Biochemist: The target is a Pseudomonas protein containing a histidine-containing phosphotransfer (HPt) domain.

Target sequence: MSGLKLIDEAVLERLAAETSNAMLERMINMFVLEAQRRMDAMLGKLAEMDCHGVEDEAHTLKSNAATFGANQLSALARELELACKRLDKERVAQLLPETEETLQETLAVYRQRFNIKQSA

Starting nanobody, numbered sequentially: QVQLVESGGGLVQAGGSLRLSCAASGFTISNRYMWWYRQAPGKEREWVAAIGRGGSVIWYADSVKGRFTISRDNAKNTVYLQMNSLKPEDTAVYYCNVRLPESGNYYERYWGQGTQVTVSA

Computed backbone of the complex, before any changes:
């Protein structure tokens, strides 16, 4: 984890080149909103001890974060997914706060970089 | 410099209570998760509790749930661990920690020196 950047700029440059700067901004805006929603869902599902629900959300977050170059977030989501598959509830409870912390820092970088308003 | 200083440890009889403090300097705790861990002699360091940015997201290890309460005072830049109904198996050095971004855009964990808690039968 500590060796990964929050945001891989090369991924973002490639996405912009394949589409457009305006399209990338829209895609990032959607990713930011959905990542926050998934994080909130995972926190709620863990409070209910629903490891399968956390696993499903972590699986999707892993893939979406990787798509937009959020490599640290993607790596944490993968660890969280694996802990859920093992039904390792204590590990999930340790990982979920770390994942939420990294998500907030990652989303802050995207919001600043793409001038995205925080949701009301 | 980032520093975490734990205090409030000591010797207490089983069934007793202690309140630990973790004073932070070099950063502001208000927008950070803060953690308590403990390490008993010959054992790995284990997670005890975590508290979120606004204080509303709070999690405990199963072994301390219902007995320990984590809290924060952002004005004093301090995190607390109230430990009630203490048992001999709670004997450990207690540490607080925080994850902070470092240069190179990655995270490091910072640990305090720890405070000893000893629970006698």
């Amino acid at each position: 984890m500590s060796g990964l950047k929050l945001i891989d700029e090369a991924v973002l440059e490639r996405l912009a080149a394949e589409t457009s700067n305006a399209m990338l901004e829209r895609m990032i805006n959607m990713f930011v909103l959905e990542a926050q929603r998934r994080m909130d869902a995972m926190l709620g599902k863990l409070a209910e001890m629903d490891c399968h629900g956390v696993e499903d959300e972590a699986h999707t977050l892993k893939s979406n974060a990787a798509t937009f170059g959020a490599n640290q977030l993607s790596a944490l989501a993968r660890e969280l997914e694996l802990a859920c598959k093992r039904l390792d509830k204590e590990r999930v409870a340790q990982l979920l706060p770390e994942t939420e912390e990294t998500l907030q820092e990652t989303l802050a970088v995207y919001r600043q970089r793409f001038n995205i308003k925080q949701s009301a | 410099q980032v520093q975490l200083v734990e205090s409030g440890g000591g010797l207490v009889q089983a069934g007793g209570s202690l309140r630990l403090s973790c004073a932070a300097s070099g950063f502001t705790i208000s927008n950070r998760y803060m953690w308590w861990y403990r390490q008993a002699p010959g054992k790995e360091r284990e997670w005890v509790a975590a508290i979120g940015r606004g204080g509303s997201v709070i999690w405990y290890a199963d072994s301390v749930k219902g007995r320990f309460t984590i809290s924060r005072d952002n004005a004093k830049n301090t995190v607390y661990l109230q430990m009630n109904s203490l048992k001999p198996e709670d004997t450990a050095v207690y540490y607080c920690n925080v994850r902070l971004p470092e240069s190179g855009n990655y995270y490091e964990r910072y640990w305090g020196q720890g405070t000893q808690v000893t629970v006698s039968a």

Structural biologist: All structures and effects on binding here are computed rather than measured.

Biochemist: How does R53L, in the binder's CDR2, fare?

Structural biologist: It scores below the starting design. R53 forms a salt bridge with target E100 and rests against target Q104. Leucine cannot pair with a carboxylate, which probably explains the drop, though this candidate has no reliable model.

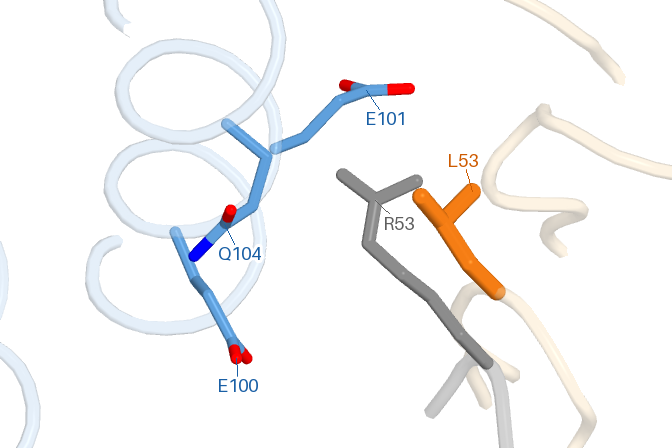
Binder mutation R53L, with the old side chain gray, the new one orange, and target residues E100, E101 and Q104 blue. Throughout, dashed lines are the polar contacts of just the one model drawn; some don't hold up in repeat predictions, and the text doesn't count them.

Biochemist: What about R99L, in CDR3?

Structural biologist: That candidate is expected to be a much weaker binder than the start. R99 makes a salt bridge to target E101 and hydrogen bonds to the target's T102 and E98 backbone. The new pose is uncertain, but a leucine side chain can supply none of those bonds.

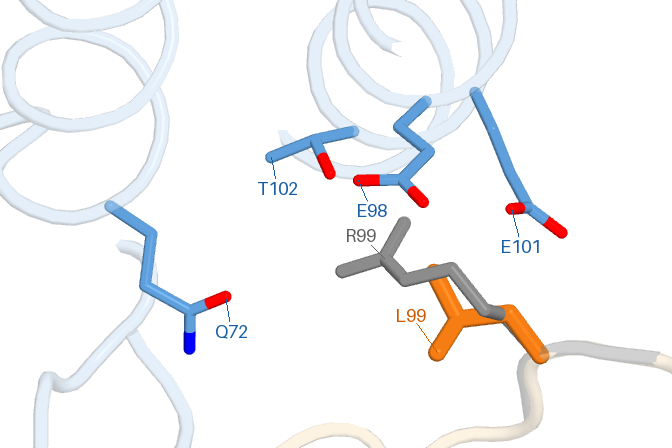
R99L overlaid on the earlier pose, with target Q72, E98, E101 and T102.

Biochemist: And Y107D, in the same loop?

Structural biologist: The calculation disfavors it, so the start remains the current lead. Y107 lies against target E101 and E105. Aspartate would plausibly be repelled by both, although there is no dependable structure to check.

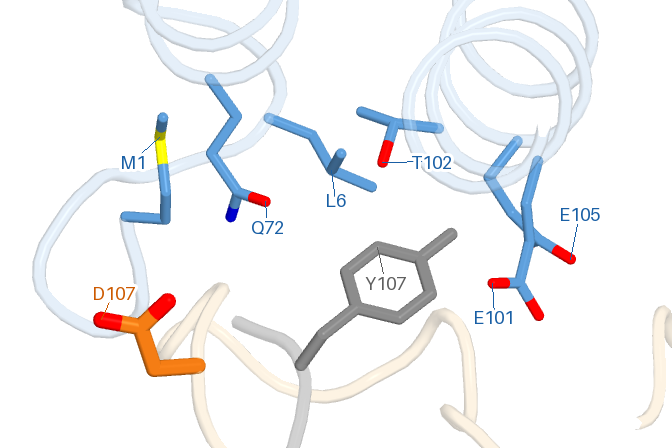
Y107D overlaid on the earlier pose, with target residues including E101, T102 and E105.

Biochemist: What does Y107A do?

Structural biologist: It is predicted to be beneficial and becomes the current lead. Alanine only grazes target S2, L6 and E105. Elsewhere, binder W35 gains packing and a hydrogen bond with target E101, and binder D62 meets target E90, while binder R99 loses its contacts with target E98 and its salt bridge to E101. Removing the bulky ring may let the interface settle differently.

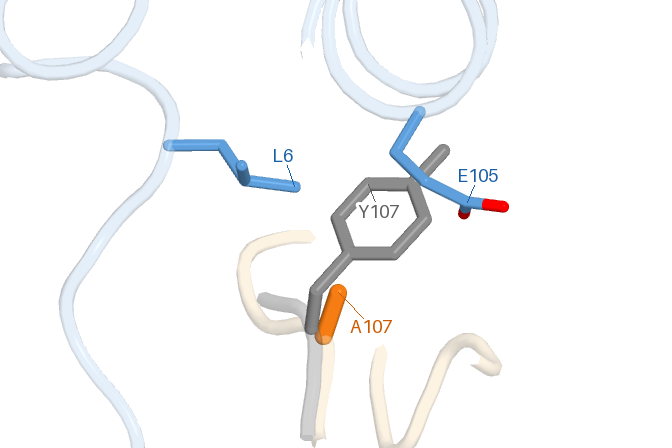
Y107A, with the old binder overlaid on the new pose beside target L6 and E105.

Biochemist: With A107 in place, how does Y33F in CDR1 compare?

Structural biologist: It scores far below the current lead. Y33 sits against target P97, E100 and E101 and hydrogen bonds to E100. The candidate cannot be placed with confidence, but phenylalanine lacks only the hydroxyl, suggesting that this polar group matters.

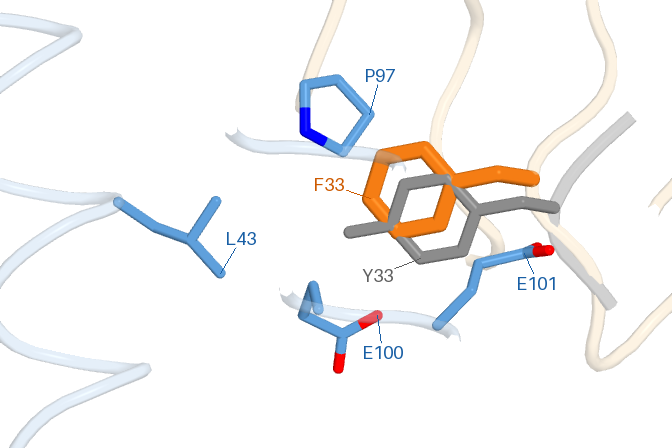
Y33F with target L43, P97, E100 and E101.

Biochemist: What happens with N105G, in CDR3?

Structural biologist: It is predicted to be deleterious. In the current lead, N105 pairs backbone to backbone with target L6, makes further hydrogen bonds to the target's L6 and I7 backbone, and touches I7. Glycine keeps only the backbone pairing and may loosen the loop. Binder W35 and R109 also lose bonds to target E101, though binder R99 gains one to target T102.

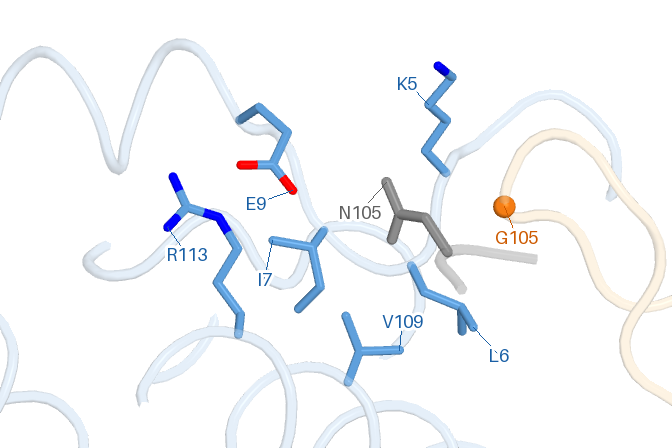
N105G with target residues including K5, L6 and I7.

Biochemist: And N105D?

Structural biologist: The calculation strongly disfavors it and yields no trustworthy pose. Aspartate has nearly the shape of asparagine, but replaces a hydrogen bond donor with a negative charge. That probably suits the target's backbone carbonyls poorly.

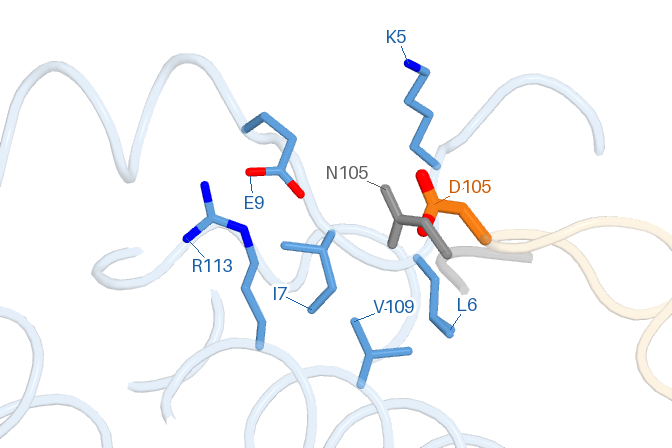
N105D with target residues including L6, I7 and E9.

Biochemist: How does R53L behave on the A107 background?

Structural biologist: It scores far below the current lead. Here too, arginine pairs with target E100 and touches target Q104, and the leucine candidate's placement is unresolved. Both results point to a need for positive charge beside this acidic patch.

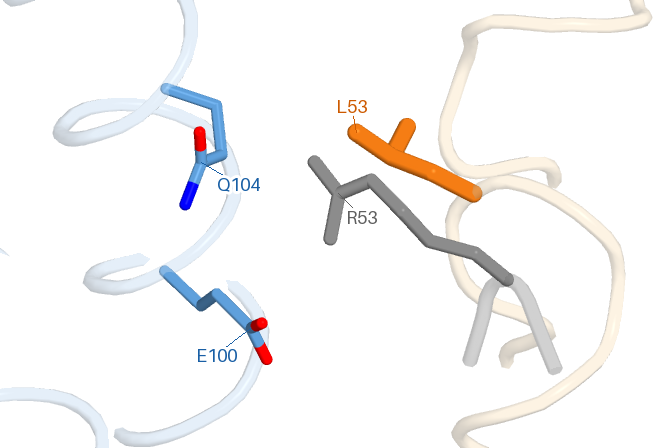
R53L with target E100 and Q104.

Biochemist: What about N105I?

Structural biologist: This candidate is expected to be a weaker binder. Isoleucine retains the backbone pairing with target L6 and leans on target K5, but loses asparagine's other hydrogen bonds. Binder R32 and R99 gain bonds to target E101 and T102, respectively, while binder W35 and R109 lose theirs to E101. Nonpolar contact seems a poor substitute for the amide.

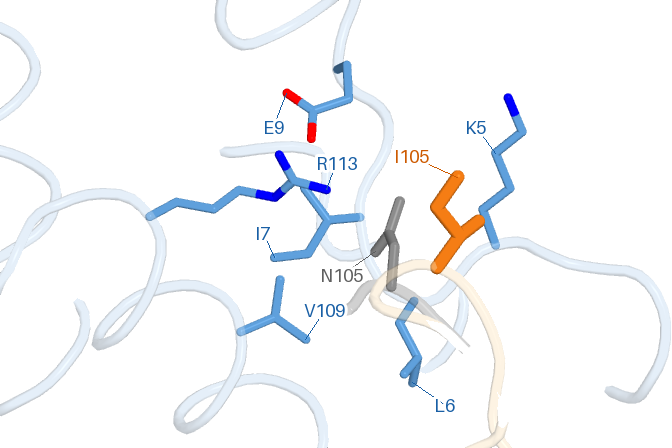
N105I with target residues including K5, L6 and I7.

Biochemist: How does E102I, also in CDR3, come out?

Structural biologist: It scores far above the current lead and is carried forward. Neither side chain touches the target consistently, so direct contacts do not explain this. Removing a negative charge near an acidic target may help, or the loop may shift. Binder Y33 and R53 gain bonds to target E101, and binder W35 moves its hydrogen bond from target E101 to E98. Binder N105 loses one bond to target L6, and binder R109 its salt bridge to target E101.

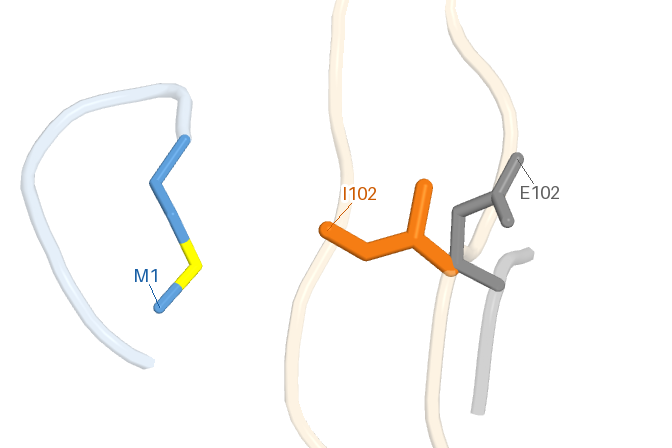
E102I with target M1.

Biochemist: With A107 and I102, what does N105Y do?

Structural biologist: It is predicted to be strongly deleterious. Tyrosine keeps the backbone pairing with target L6, reaches target E9 and V109, and hydrogen bonds to E9, while binder R32 gains a salt bridge to target E105. However, the hydrogen bond and packing with target I7 disappear. Asparagine's fit against that backbone appears to be worth more than the added contacts.

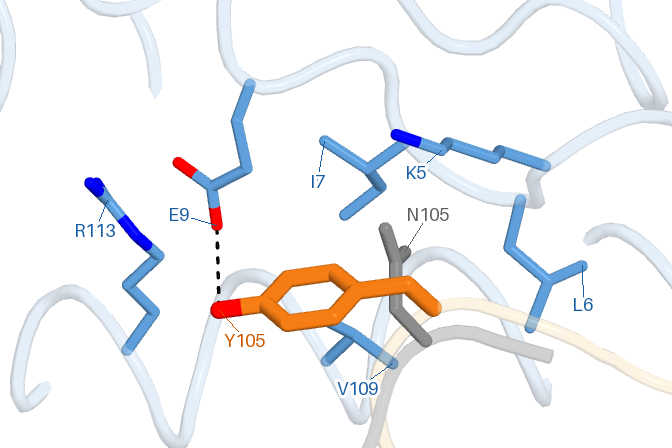
N105Y with target residues including L6, I7, E9 and V109.

Biochemist: And V57R, in CDR2?

Structural biologist: It is favored by the calculation and joins the current lead. Valine makes no lasting contact, whereas the longer arginine reaches target L43. Its positive charge might also suit the acidic surface, though no salt bridge appears.

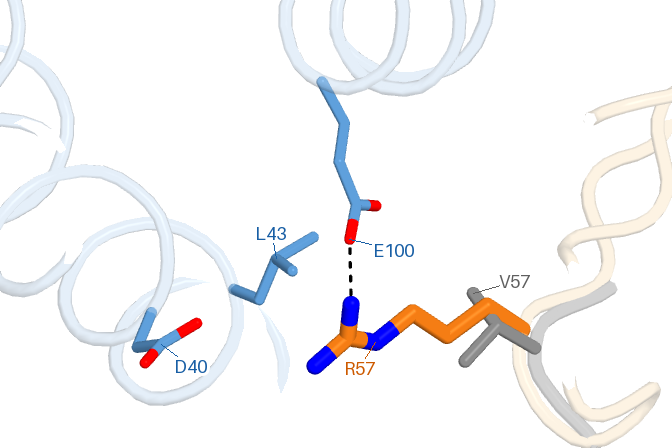
V57R with target D40, L43 and E100.

Biochemist: What is the effect of W35K, in CDR1?

Structural biologist: The candidate is expected to be a far weaker binder. W35 covers target P97, E98 and E101 and hydrogen bonds to E98. Lysine forms salt bridges with both glutamates but gives up the ring's packing. Binder Y33 and R53 also lose bonds to target E101, and binder W59 loses contact with target L96. Complementary charge apparently cannot replace a broad aromatic surface here.

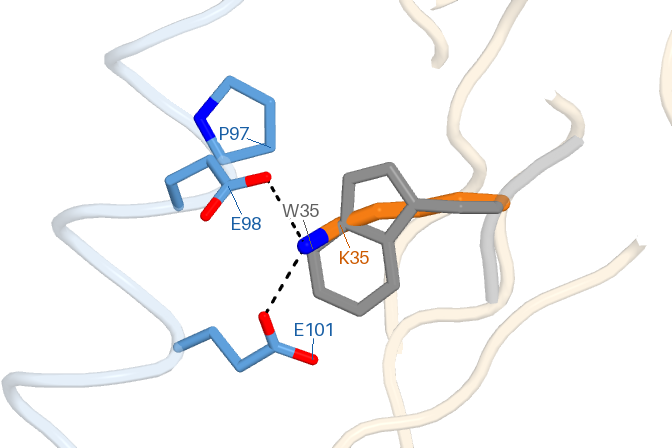
W35K with target P97, E98 and E101.

Biochemist: How does Y33F fare now that I102 and R57 are present?

Structural biologist: It scores below the current lead. Phenylalanine still rests on target E100 and E101, but loses the hydrogen bonds to both and the contact with target P97. Binder W35 also loses its hydrogen bond to target E98, and binder W59 its contact with target L96. The hydroxyl may help position both this ring and its neighbors.

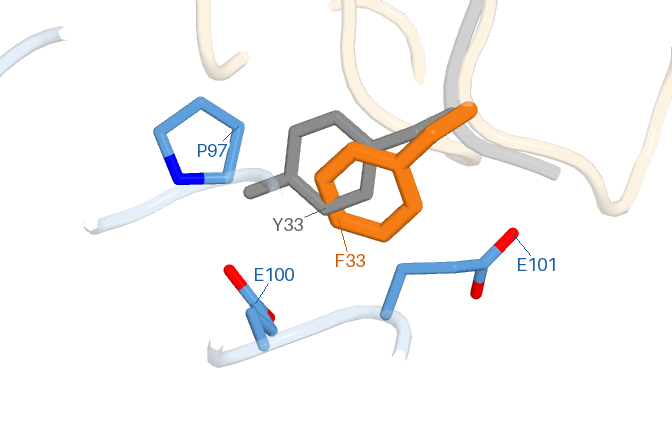
Y33F with target P97, E100 and E101.

Biochemist: What about Y106K, in CDR3?

Structural biologist: It is predicted to be neutral, so Y106 stays. Both residues contact target K5, and lysine adds packing and a hydrogen bond at target G3. Binder N105 gains contacts with target K5 and L6, while binder R99 loses its bond to target Q72. These changes may roughly cancel.

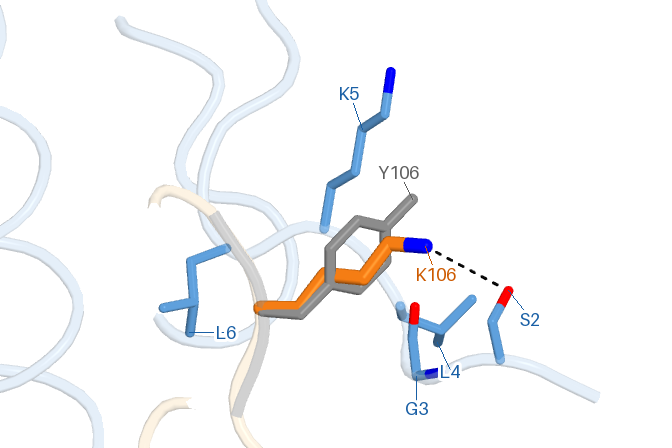
Y106K with target S2, G3, L4, K5 and L6.

Biochemist: And R57N?

Structural biologist: It scores about level with the current lead, which keeps R57. Asparagine only brushes target L43 and E100, where arginine lies against L43. Neither that packing nor the charge therefore seems essential. A polar residue may simply suit this position better than valine.

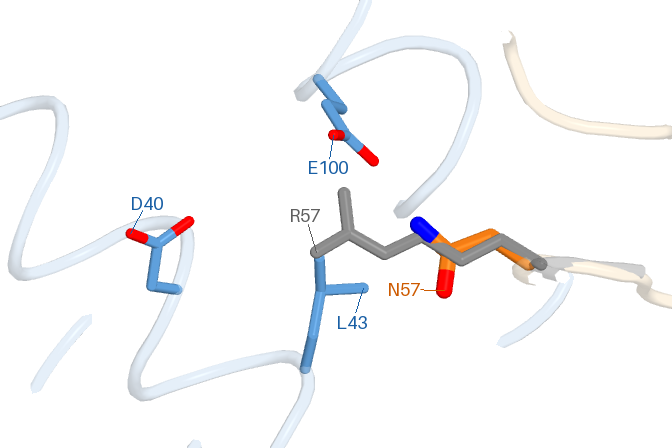
R57N with target D40, L43 and E100.

Biochemist: How does A107L compare?

Structural biologist: The calculation has no clear preference, and A107 is retained. Leucine nestles against target L6, T102 and E105, where alanine makes little contact. Binder R99 shifts from target E101 and E105 toward E98, and binder R32 pairs with target E105. There seems to be room for a medium aliphatic side chain, but no net reward for it.

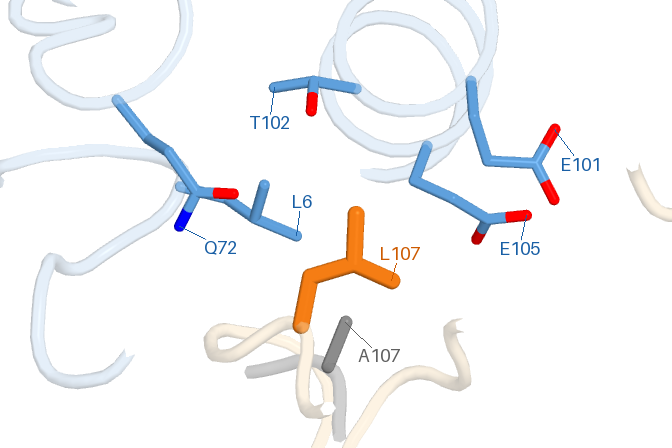
A107L with target L6, Q72, E101, T102 and E105.

Biochemist: What does Y33H do?

Structural biologist: The mutation is predicted to be neutral, leaving Y33 in place. Histidine preserves the packing on target P97, E100 and E101 and tyrosine's hydrogen bonds, adding another to E101. Set beside phenylalanine, this suggests that the position needs a ring able to donate a hydrogen bond.

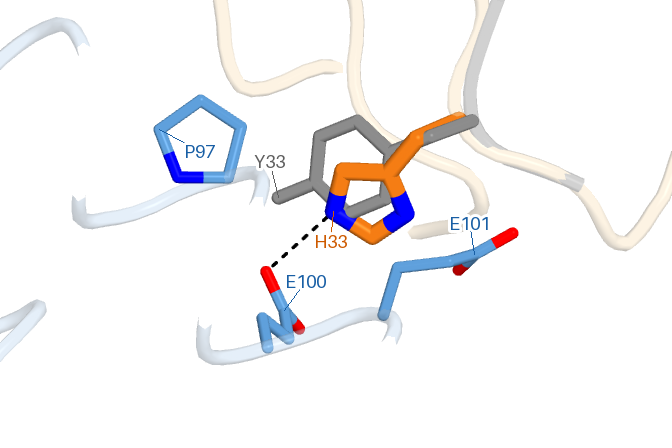
Y33H with target P97, E100 and E101.

Biochemist: Which candidate leads overall?

Structural biologist: The one combining V57R, E102I and Y107A. It scores far above the start, and its interface is modelled with confidence.

Its sequence is: QVQLVESGGGLVQAGGSLRLSCAASGFTISNRYMWWYRQAPGKEREWVAAIGRGGSRIWYADSVKGRFTISRDNAKNTVYLQMNSLKPEDTAVYYCNVRLPISGNYAERYWGQGTQVTVSA

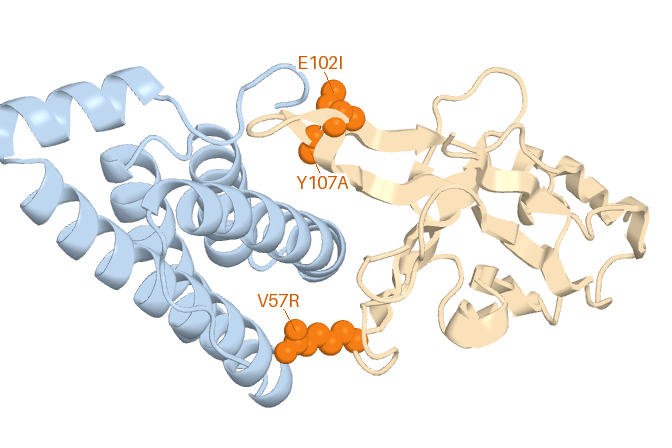
The whole final complex, with the target pale blue, the binder pale orange, and the side chains that differ from the start as orange spheres.

Biochemist: So what does this target want from a binder?

Structural biologist: The predictions favor aromatic packing around target P97, with hydrogen bond donors facing the neighboring glutamates. On the binder, that means tryptophan at 35 and tyrosine or histidine at 33. Binder W47 and W59 extend the packing toward target A93, although no candidate tests them.

Around that core, binder R53, R99 and R109 pair with target E101, E105 and E98, respectively. Binder N105 holds the target backbone at L6 and I7, and is preferred to glycine, aspartate, isoleucine and tyrosine. Other binder positions allow more choice: alanine or leucine at 107, arginine or asparagine at 57, and tyrosine or lysine at 106. At binder position 102, isoleucine is strongly favored over glutamate despite having no steady contact.

The calculations argue against acidic residues at binder positions 102, 105 and 107, leucine at 53 or 99, tyrosine at 107, phenylalanine at 33 and lysine at 35. They favor positive charge facing this acidic surface, provided the aromatic core and its hydrogen bonds stay intact.